Scientist: The target is a helix-turn-helix protein from Pseudomonadota: MEYDKDEFDNVTIPFEVVKIKLEQNINSLGAWRIYRNLSQQEVAEKTGLSQSAISQAERKGNRPQKRTREKLAKIYGCTPEQLAV

The starting binder is a nanobody, numbered sequentially along its chain: QVQLVESGGGSVQAGGSLRLSCAASGTTSSIYAMGWFRQAPGKEREGVAALEVLNGNTYYADSVKGRFTVSLDNAKNTVYLQMNSLKPEDTALYYCAAFVPPGPRGSSDLGRLYWGQGTQVTVSA

Here is the predicted structure of the unmutated complex.
Amino acid sequence: MEYDKDEFDNVTIPFEVVKIKLEQNINSLGAWRIYRNLSQQEVAEKTGLSQSAISQAERKGNRPQKRTREKLAKIYGCTPEQLAV
Amino acid sequence: QVQLVESGGGSVQAGGSLRLSCAASGTTSSIYAMGWFRQAPGKEREGVAALEVLNGNTYYADSVKGRFTVSLDNAKNTVYLQMNSLKPEDTALYYCAAFVPPGPRGSSDLGRLYWGQGTQVTVSA
């Protein structure tokens, strides 16, 4: 079975995001929020989602939909692809 | 530019050990962090272990803490992943990554990330 190597080989993320993911055992959505110094409540307000919905989306192993990544990428100042690493 | 070549993958029984190596070449003086990621069939690529070059700090995914050790040989520009007490769940293609500071161009304060081609680790029950 082949993985989609080309989709992720051109994606760049700051090492600090990787460090946060490892230290806090969360996915890229949560790591980028922390990297941008935003609370879950602030992101909930900006997205119209509940804080509990944000928390669930950030759990390690959760695979957020592309539409969600597109919305959050605008807030975090990154690309949707950077949120899927 | 940075090039990364992984080696040391293979097949072992559960409980066994393997040591992965990743040799960096090119403009390696700009590398400030290196790490190991893995991707199992049908799963997303995930971080395994990482290290900061200057301070020597190391970071591990919870699933590998106490079993895996990342280390760096600066003289050889080579990062290692010692994998002990291997489990079938560790079966994956393992990638080395190198992090370089952001250049003057880009949409944000992002650095550059270089990947190796990967080395396969297979752990049988």
């Amino acid at each position: 079975m082949e993985y989609d190597k080309d989709e992720f080989d051109n994606v760049t993320i700051p090492f600090e995001v990787v460090k946060i993911k490892l230290e806090q055992n969360i996915n890229s959505l949560g790591a980028w929020r922390i990297y941008r110094n935003l609370s879950q409540q602030e992101v909930a307000e900006k997205t119209g989602l509940s804080q509990s919905a944000i928390s669930q989306a950030e759990r390690k192993g959760n695979r957020p939909q592309k539409r969600t990544r597109e919305k959050l990428a605008k807030i975090y100042g990154c690309t949707p692809e950077q949120l899927a690493v | 530019q940075v090039q990364l070549v992984e080696s040391g993958g293979g097949s072992v029984q559960a409980g066994g050990s393997l040591r992965l190596s990743c040799a960096a070449s090119g403009t390696t003086s700009s590398i400030y962090a290196m790490g190991w990621f893995r991707q199992a069939p049908g799963k997303e690529r995930e971080g395994v272990a990482a290290l900061e070059v200057l301070n020597g700090n190391t970071y591990y995914a919870d699933s590998v803490k106490g079993r895996f050790t990342v280390s760096l040989d600066n003289a050889k520009n080579t990062v290692y992943l010692q994998m002990n007490s291997l489990k079938p769940e560790d079966t994956a293609l393992y990638y080395c990554a190198a992090f370089v500071p952001p250049g003057p161009r880009g949409s944000s304060d992002l650095g550059r990330l270089y990947w190796g081609q990967g080395t396969q680790v297979t752990v049988s029950a």

Colleague: The structures and binding changes here are computed predictions, not experimental observations.

Scientist: Suppose the binder takes Leu51 to Arg, Glu52 to Arg and Arg112 to Gly. What happens to binding?

Colleague: It probably weakens sharply. In CDR2, Glu52 rests against the target's Phe15 and Leu51 grazes it, while Arg112 in CDR3 brushes the target's Thr12. The variant has no reliable placement. Arginines may sit badly near Phe15 and the positive Lys19, but no single substitution can be blamed.

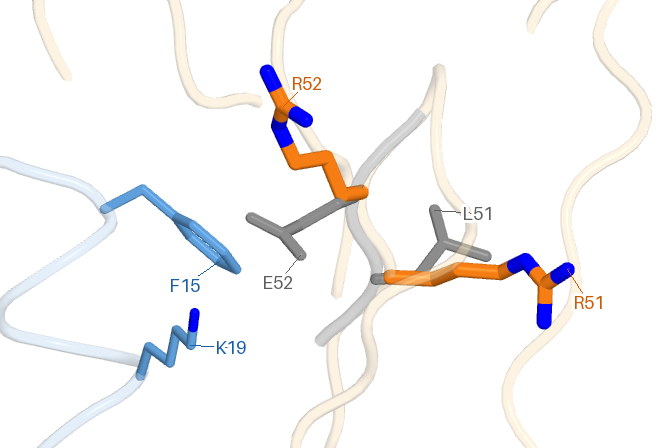
Binder Glu52 to Arg and Leu51 to Arg, laid onto the earlier pose near target Phe15 and Lys19, with old side chains gray, new ones orange and target residues blue. Only one of the repeated predictions is pictured each time, with dashes for its possible hydrogen bonds; the text goes by what most predictions agree on, which may be fewer bonds.

Scientist: Is Leu113 to His a gain or a loss?

Colleague: A large predicted loss. This CDR3 leucine lies against the target's Ile13, and with histidine no convincing complex forms. The ring may fit this arrangement poorly.

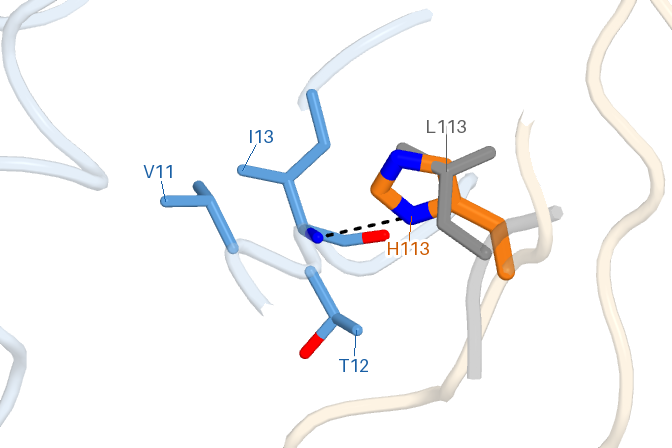
Binder Leu113 to His, near target Val11, Thr12 and Ile13.

Scientist: Any binding penalty from Leu113 to Glu?

Colleague: None predicted, and no bonus either. Glutamate keeps the contact with the target's Ile13, hydrogen bonds to its backbone and reaches Thr12. Meanwhile, binder Asp109 loses its salt bridge to target Arg36, and binder Leu110 leaves target Pro14. These changes may cancel, and the starting design remains the incumbent.

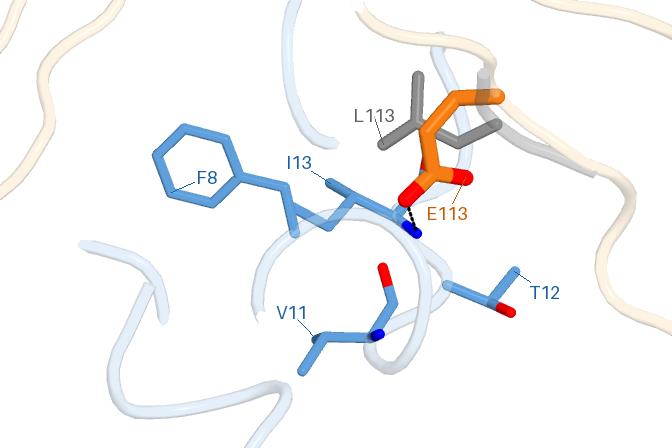
Binder Leu113 to Glu, near target Phe8, Val11, Thr12 and Ile13.

Scientist: How does the Ala33 to Tyr variant compare with the incumbent?

Colleague: It is expected to bind much more weakly. Ala33 in CDR1 sits against the target's Phe15, and the variant finds no dependable fit. Tyrosine probably takes up space that the phenylalanine needs.

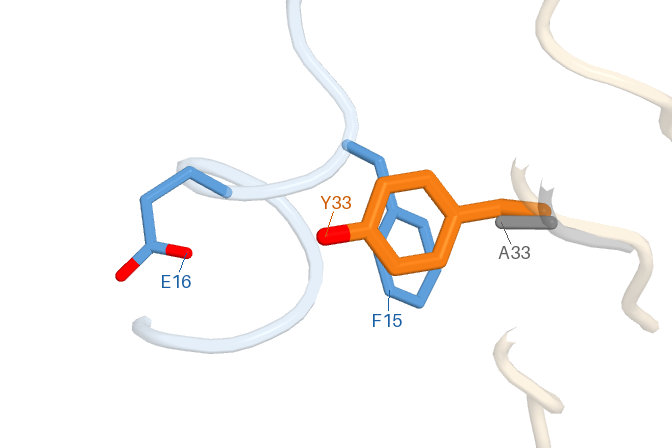
Binder Ala33 to Tyr, laid onto the earlier pose near target Phe15 and Glu16.

Scientist: Do Ala33 to Leu, Leu51 to Gly and Asp109 to Glu give the target a stronger partner?

Colleague: No, a far weaker one, as modelled, with no settled position. Ala33 and Leu51 border the target's Phe15, while Asp109 in CDR3 hydrogen bonds to its Tyr35 and pairs with its Arg36. Crowding at position 33 would match the tyrosine result, though the other substitutions may contribute.

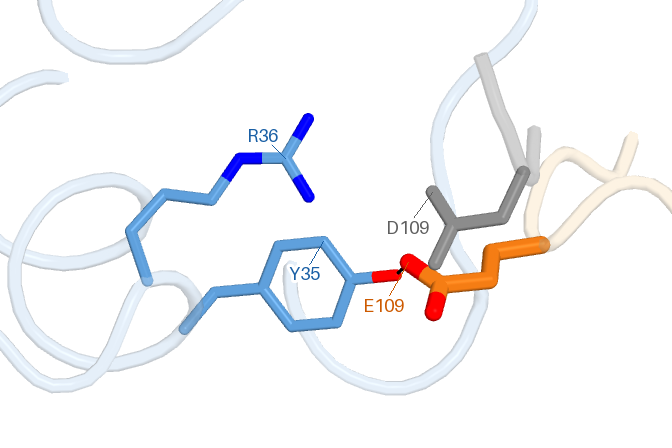
Binder Asp109 to Glu, near target Tyr35 and Arg36.

Scientist: Do Asn55 to Ser, Phe99 to Gly and Pro102 to Leu leave the target bound more firmly?

Colleague: No, much less firmly in the prediction, which cannot place the binder reliably. Asn55 in CDR2 and Pro102 in CDR3 have no lasting target contact, but Phe99 in CDR3 covers the target's Pro14, Phe15 and Val18. Removing that ring from a hydrophobic patch is the likeliest cause, although it isn't isolated.

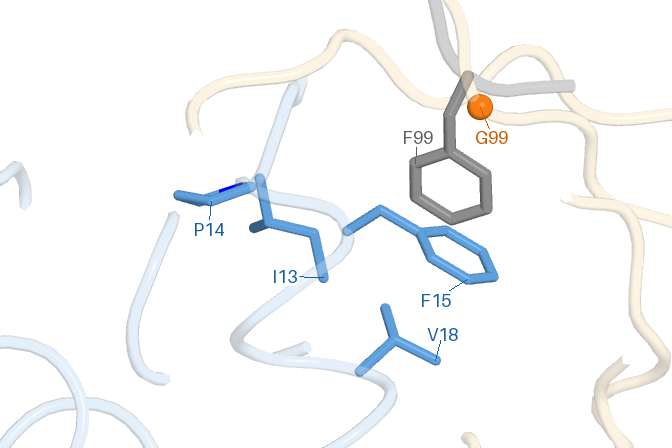
Binder Phe99 to Gly, near target Ile13, Pro14, Phe15 and Val18.

Scientist: Suppose we introduce Phe99 to Tyr, Pro102 to Leu and Ser108 to Pro. What happens?

Colleague: Binding likely improves, and this variant becomes the incumbent. Tyr99 keeps a ring against the target's Pro14 and Phe15, and adds hydrogen bonds to the backbone of Ile13 and Phe15. Positions 102 and 108, previously without stable contacts, now engage: Leu102 meets target Thr12, and Pro108 forms a backbone hydrogen bond with target Phe15.

Elsewhere, binder Gly111 bonds backbone to backbone with target Ile13, Arg112 bonds to the backbone of target Asp9, and framework Glu46 reaches target Lys60. Binder Phe37, Ala50 and Tyr59 give up contacts with target Val18, Phe15 and Leu22, respectively. CDR3 seems to settle along the target's exposed backbone, perhaps stiffened by the new proline, but the credit belongs to the substitutions as a set.

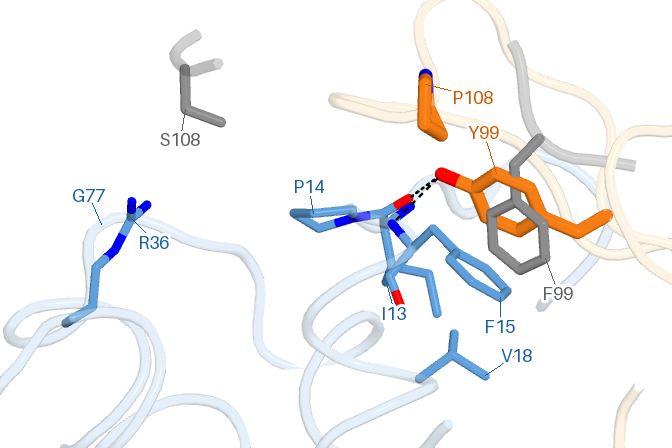
Binder Phe99 to Tyr and Ser108 to Pro, near target Ile13, Pro14, Phe15, Val18, Arg36 and Gly77.

Scientist: Is Gly111 to Asn a gain or a loss?

Colleague: Seemingly a heavy loss. Gly111 makes that backbone bond with the target's Ile13, and with asparagine the computed arrangement becomes uncertain. So close an approach may leave no room for a side chain.

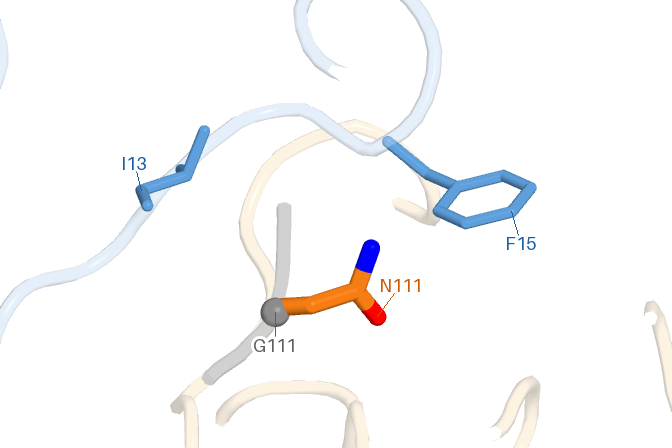
Binder Gly111 to Asn, near target Ile13 and Phe15.

Scientist: Any penalty from Tyr99 to Arg?

Colleague: Yes, a severe one is predicted, and no credible fit emerges. Tyrosine both covers the target's Pro14 and Phe15 and bonds to the backbone there. Arginine can donate hydrogen bonds, but its flexible, charged side chain probably suits this nonpolar patch poorly.

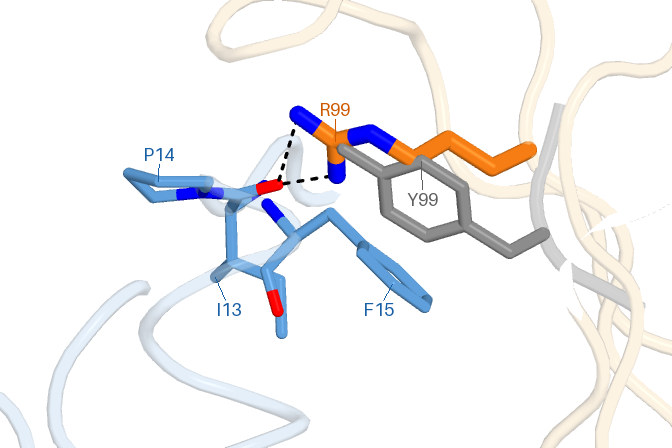
Binder Tyr99 to Arg, near target Ile13, Pro14 and Phe15.

Scientist: How does the Gly111 to Asp variant compare?

Colleague: It is modelled as binding far more weakly. The backbone bond to the target's Ile13 goes, and aspartate only skims Thr12 and Ile13. The binder shifts: its Leu102 and Leu110 leave target Thr12, and its Pro108 loses the bond to target Phe15. New contacts from binder Phe37, Arg45 and Ala50 apparently cannot compensate.

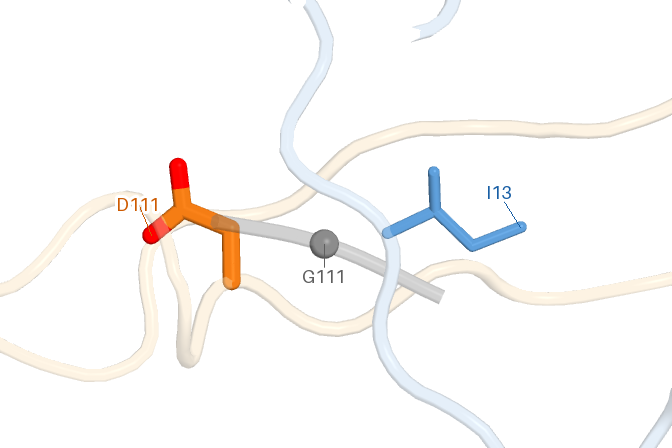
Binder Gly111 to Asp, near target Ile13.

Scientist: Does Leu113 to His, made in the current incumbent, give the target a stronger partner?

Colleague: Yes, a stronger one is predicted, and it becomes the incumbent. Here leucine only brushes the target's Val11, Ile13, Val18 and Val85, whereas histidine rests against Val18. Framework Glu44 also gains a salt bridge with target Arg63. The same substitution was strongly disfavored in the starting design, so the remodelled CDR3 probably gives the ring a place it lacked before.

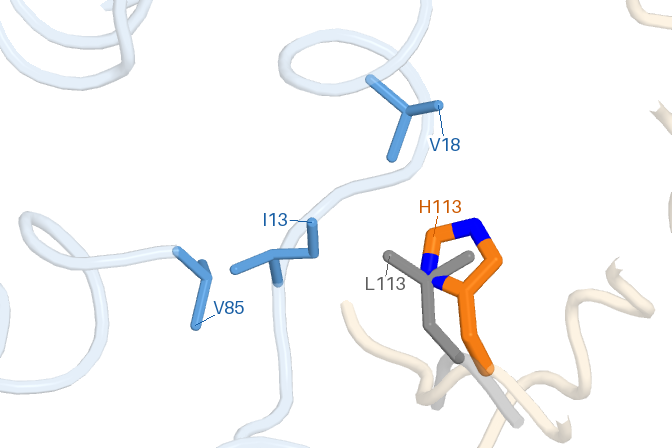
Binder Leu113 to His, near target Ile13, Val18 and Val85.

Scientist: Does Leu102 to His leave the target bound more firmly?

Colleague: No, far less firmly, by the prediction. Leucine leans on the target's Thr12, while histidine holds no lasting contact. Binder Tyr99 also leaves target Pro14, and the salt bridge from binder Glu44 to target Arg63 disappears. Leucine's nonpolar contact may help hold the loop in place.

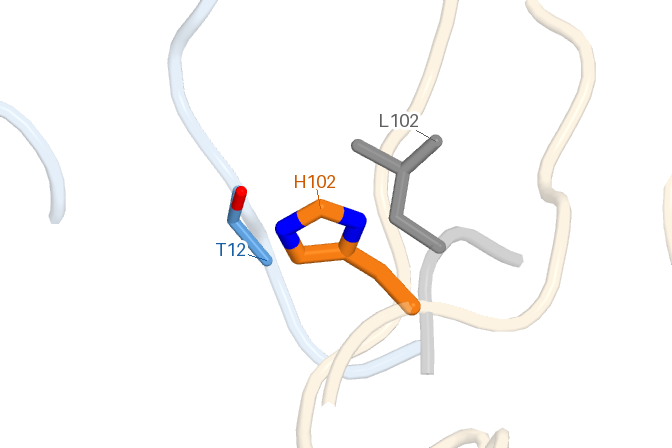
Binder Leu102 to His, near target Thr12.

Scientist: Suppose Tyr99 to Ile is introduced. What happens?

Colleague: Binding probably falls steeply, and the complex is left unresolved. In this incumbent, tyrosine touches the target's Pro14, Phe15 and Val18 and bonds to the backbone of Ile13 and Phe15. Isoleucine lacks both ring and hydroxyl, so hydrophobicity alone seems insufficient.

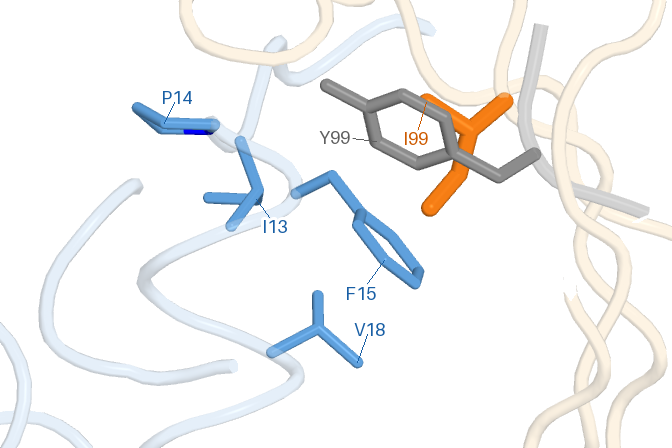
Binder Tyr99 to Ile, near target Ile13, Pro14, Phe15 and Val18.

Scientist: With His113 in place, is Tyr99 to Arg a gain or a loss?

Colleague: A large predicted loss, again without a trustworthy placement. His113 apparently cannot make up for removing tyrosine from the target's Pro14, Phe15 and Val18.

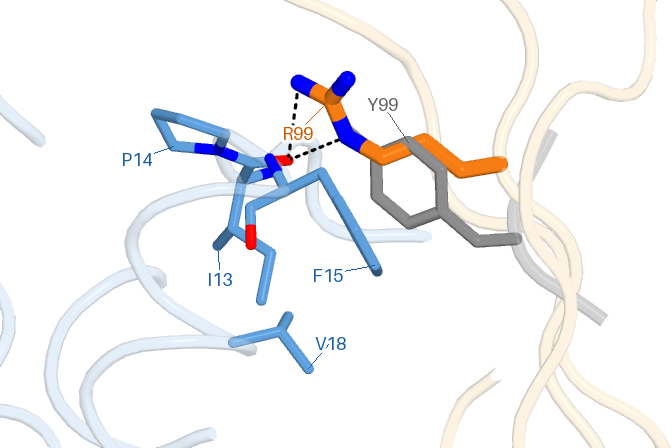
Binder Tyr99 to Arg, near target Ile13, Pro14, Phe15 and Val18.

Scientist: Any penalty from Gly111 to Gln?

Colleague: Yes, a large computed penalty. Glutamine touches the target's Pro14 and bonds to the backbone of Phe15, but glycine's bond to Ile13 is gone and the binder moves. Binder Tyr99 loses its hold on target Ile13 and Pro14, and Glu44 loses its salt bridge. Binder Phe37 and Ala50 gain contacts, and Glu52 pairs with target Lys19, yet these seem a poor exchange for a closely seated CDR3.

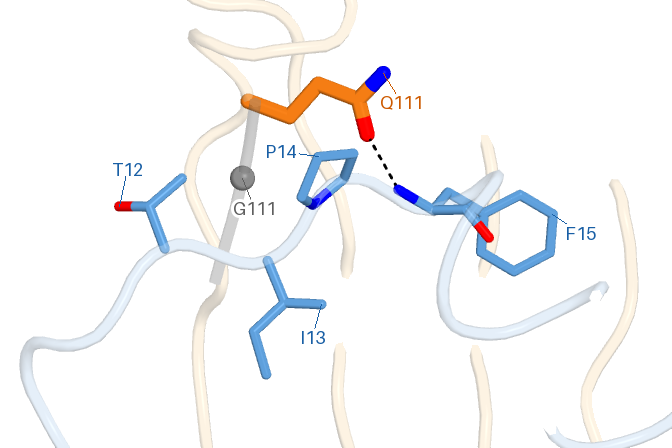
Binder Gly111 to Gln, near target Thr12, Ile13, Pro14 and Phe15.

Scientist: How does a variant with Ala50 to Val, Tyr99 to Ala and Gly111 to Tyr compare?

Colleague: It is expected to bind far more weakly, with no well-defined complex. Ala50 in CDR2 only grazes the target's Leu22. The other substitutions remove the ring beside target Phe15 and add bulk beside target Ile13. Either could be enough, and valine's effect can't be separated.

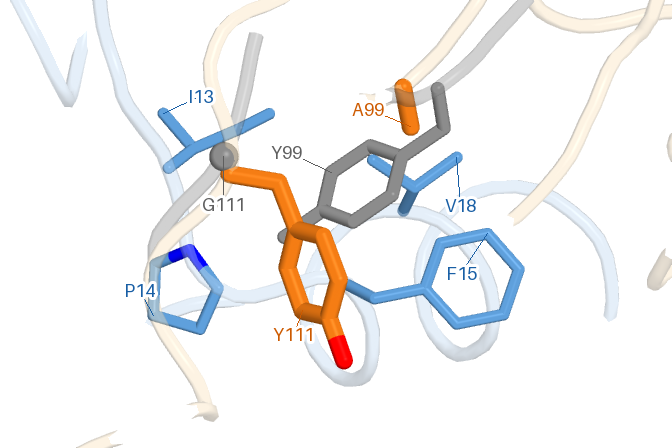
Binder Gly111 to Tyr and Tyr99 to Ala, near target Ile13, Pro14, Phe15 and Val18.

Scientist: Does Asp109 to Leu give the target a stronger partner?

Colleague: No, a weaker one is predicted. Aspartate now only brushes the target's Ile13, Pro14 and Tyr35, and leucine likewise skims Pro14 and Tyr35. These faint contacts don't explain the decline.

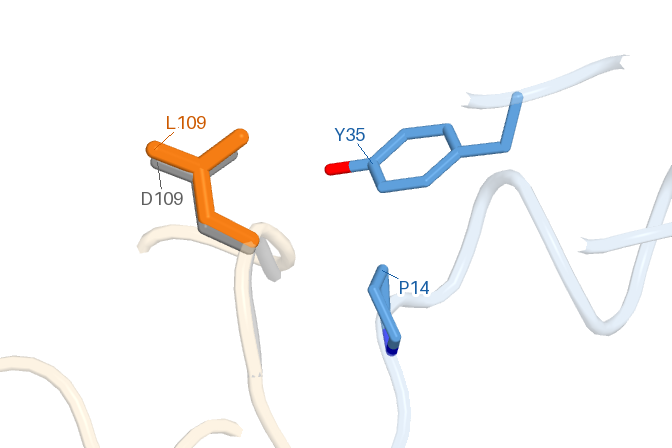
Binder Asp109 to Leu, near target Pro14 and Tyr35.

Scientist: Which design is best overall?

Colleague: The one carrying Phe99 to Tyr, Pro102 to Leu, Ser108 to Pro and Leu113 to His. It is predicted to bind far better than the start, with moderate confidence in its interface. Its sequence is: QVQLVESGGGSVQAGGSLRLSCAASGTTSSIYAMGWFRQAPGKEREGVAALEVLNGNTYYADSVKGRFTVSLDNAKNTVYLQMNSLKPEDTALYYCAAYVPLGPRGSPDLGRHYWGQGTQVTVSA

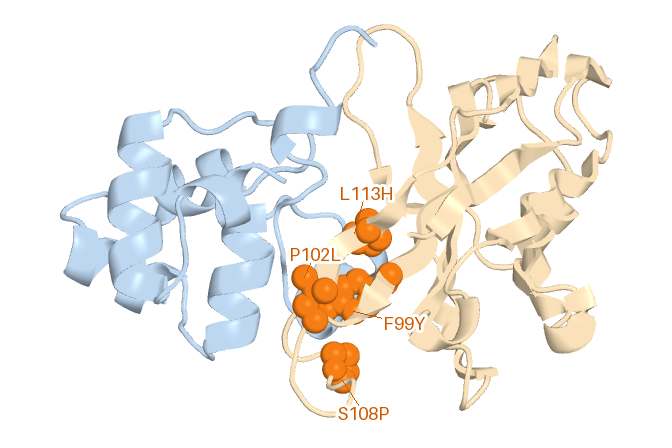
The whole final complex, with the target pale blue, the binder pale orange and side chains that differ from the start as orange spheres.

Scientist: What does this target want from a binder?

Colleague: The predictions favor a CDR3 lying closely along the target's loop from Asp9 to Pro14 and onto Phe15 and Val18. In the binder, that means tyrosine at 99 for ring contact and backbone hydrogen bonds, glycine at 111 for close approach, and leucine at 102 against target Thr12. Pro108 adds a backbone bond, though it is never tested alone. Histidine at 113 helps only in the remodelled loop, and aspartate is preferred to leucine at 109.

Binder Tyr32, Ala33, Glu52 and Tyr59 surround target Phe15, while framework Glu44 and Glu46 supply negative partners for target Arg63 and Lys60. The predictions argue against bulk at 33, a side chain at 111, histidine at 102 and losing the aromatic ring at 99.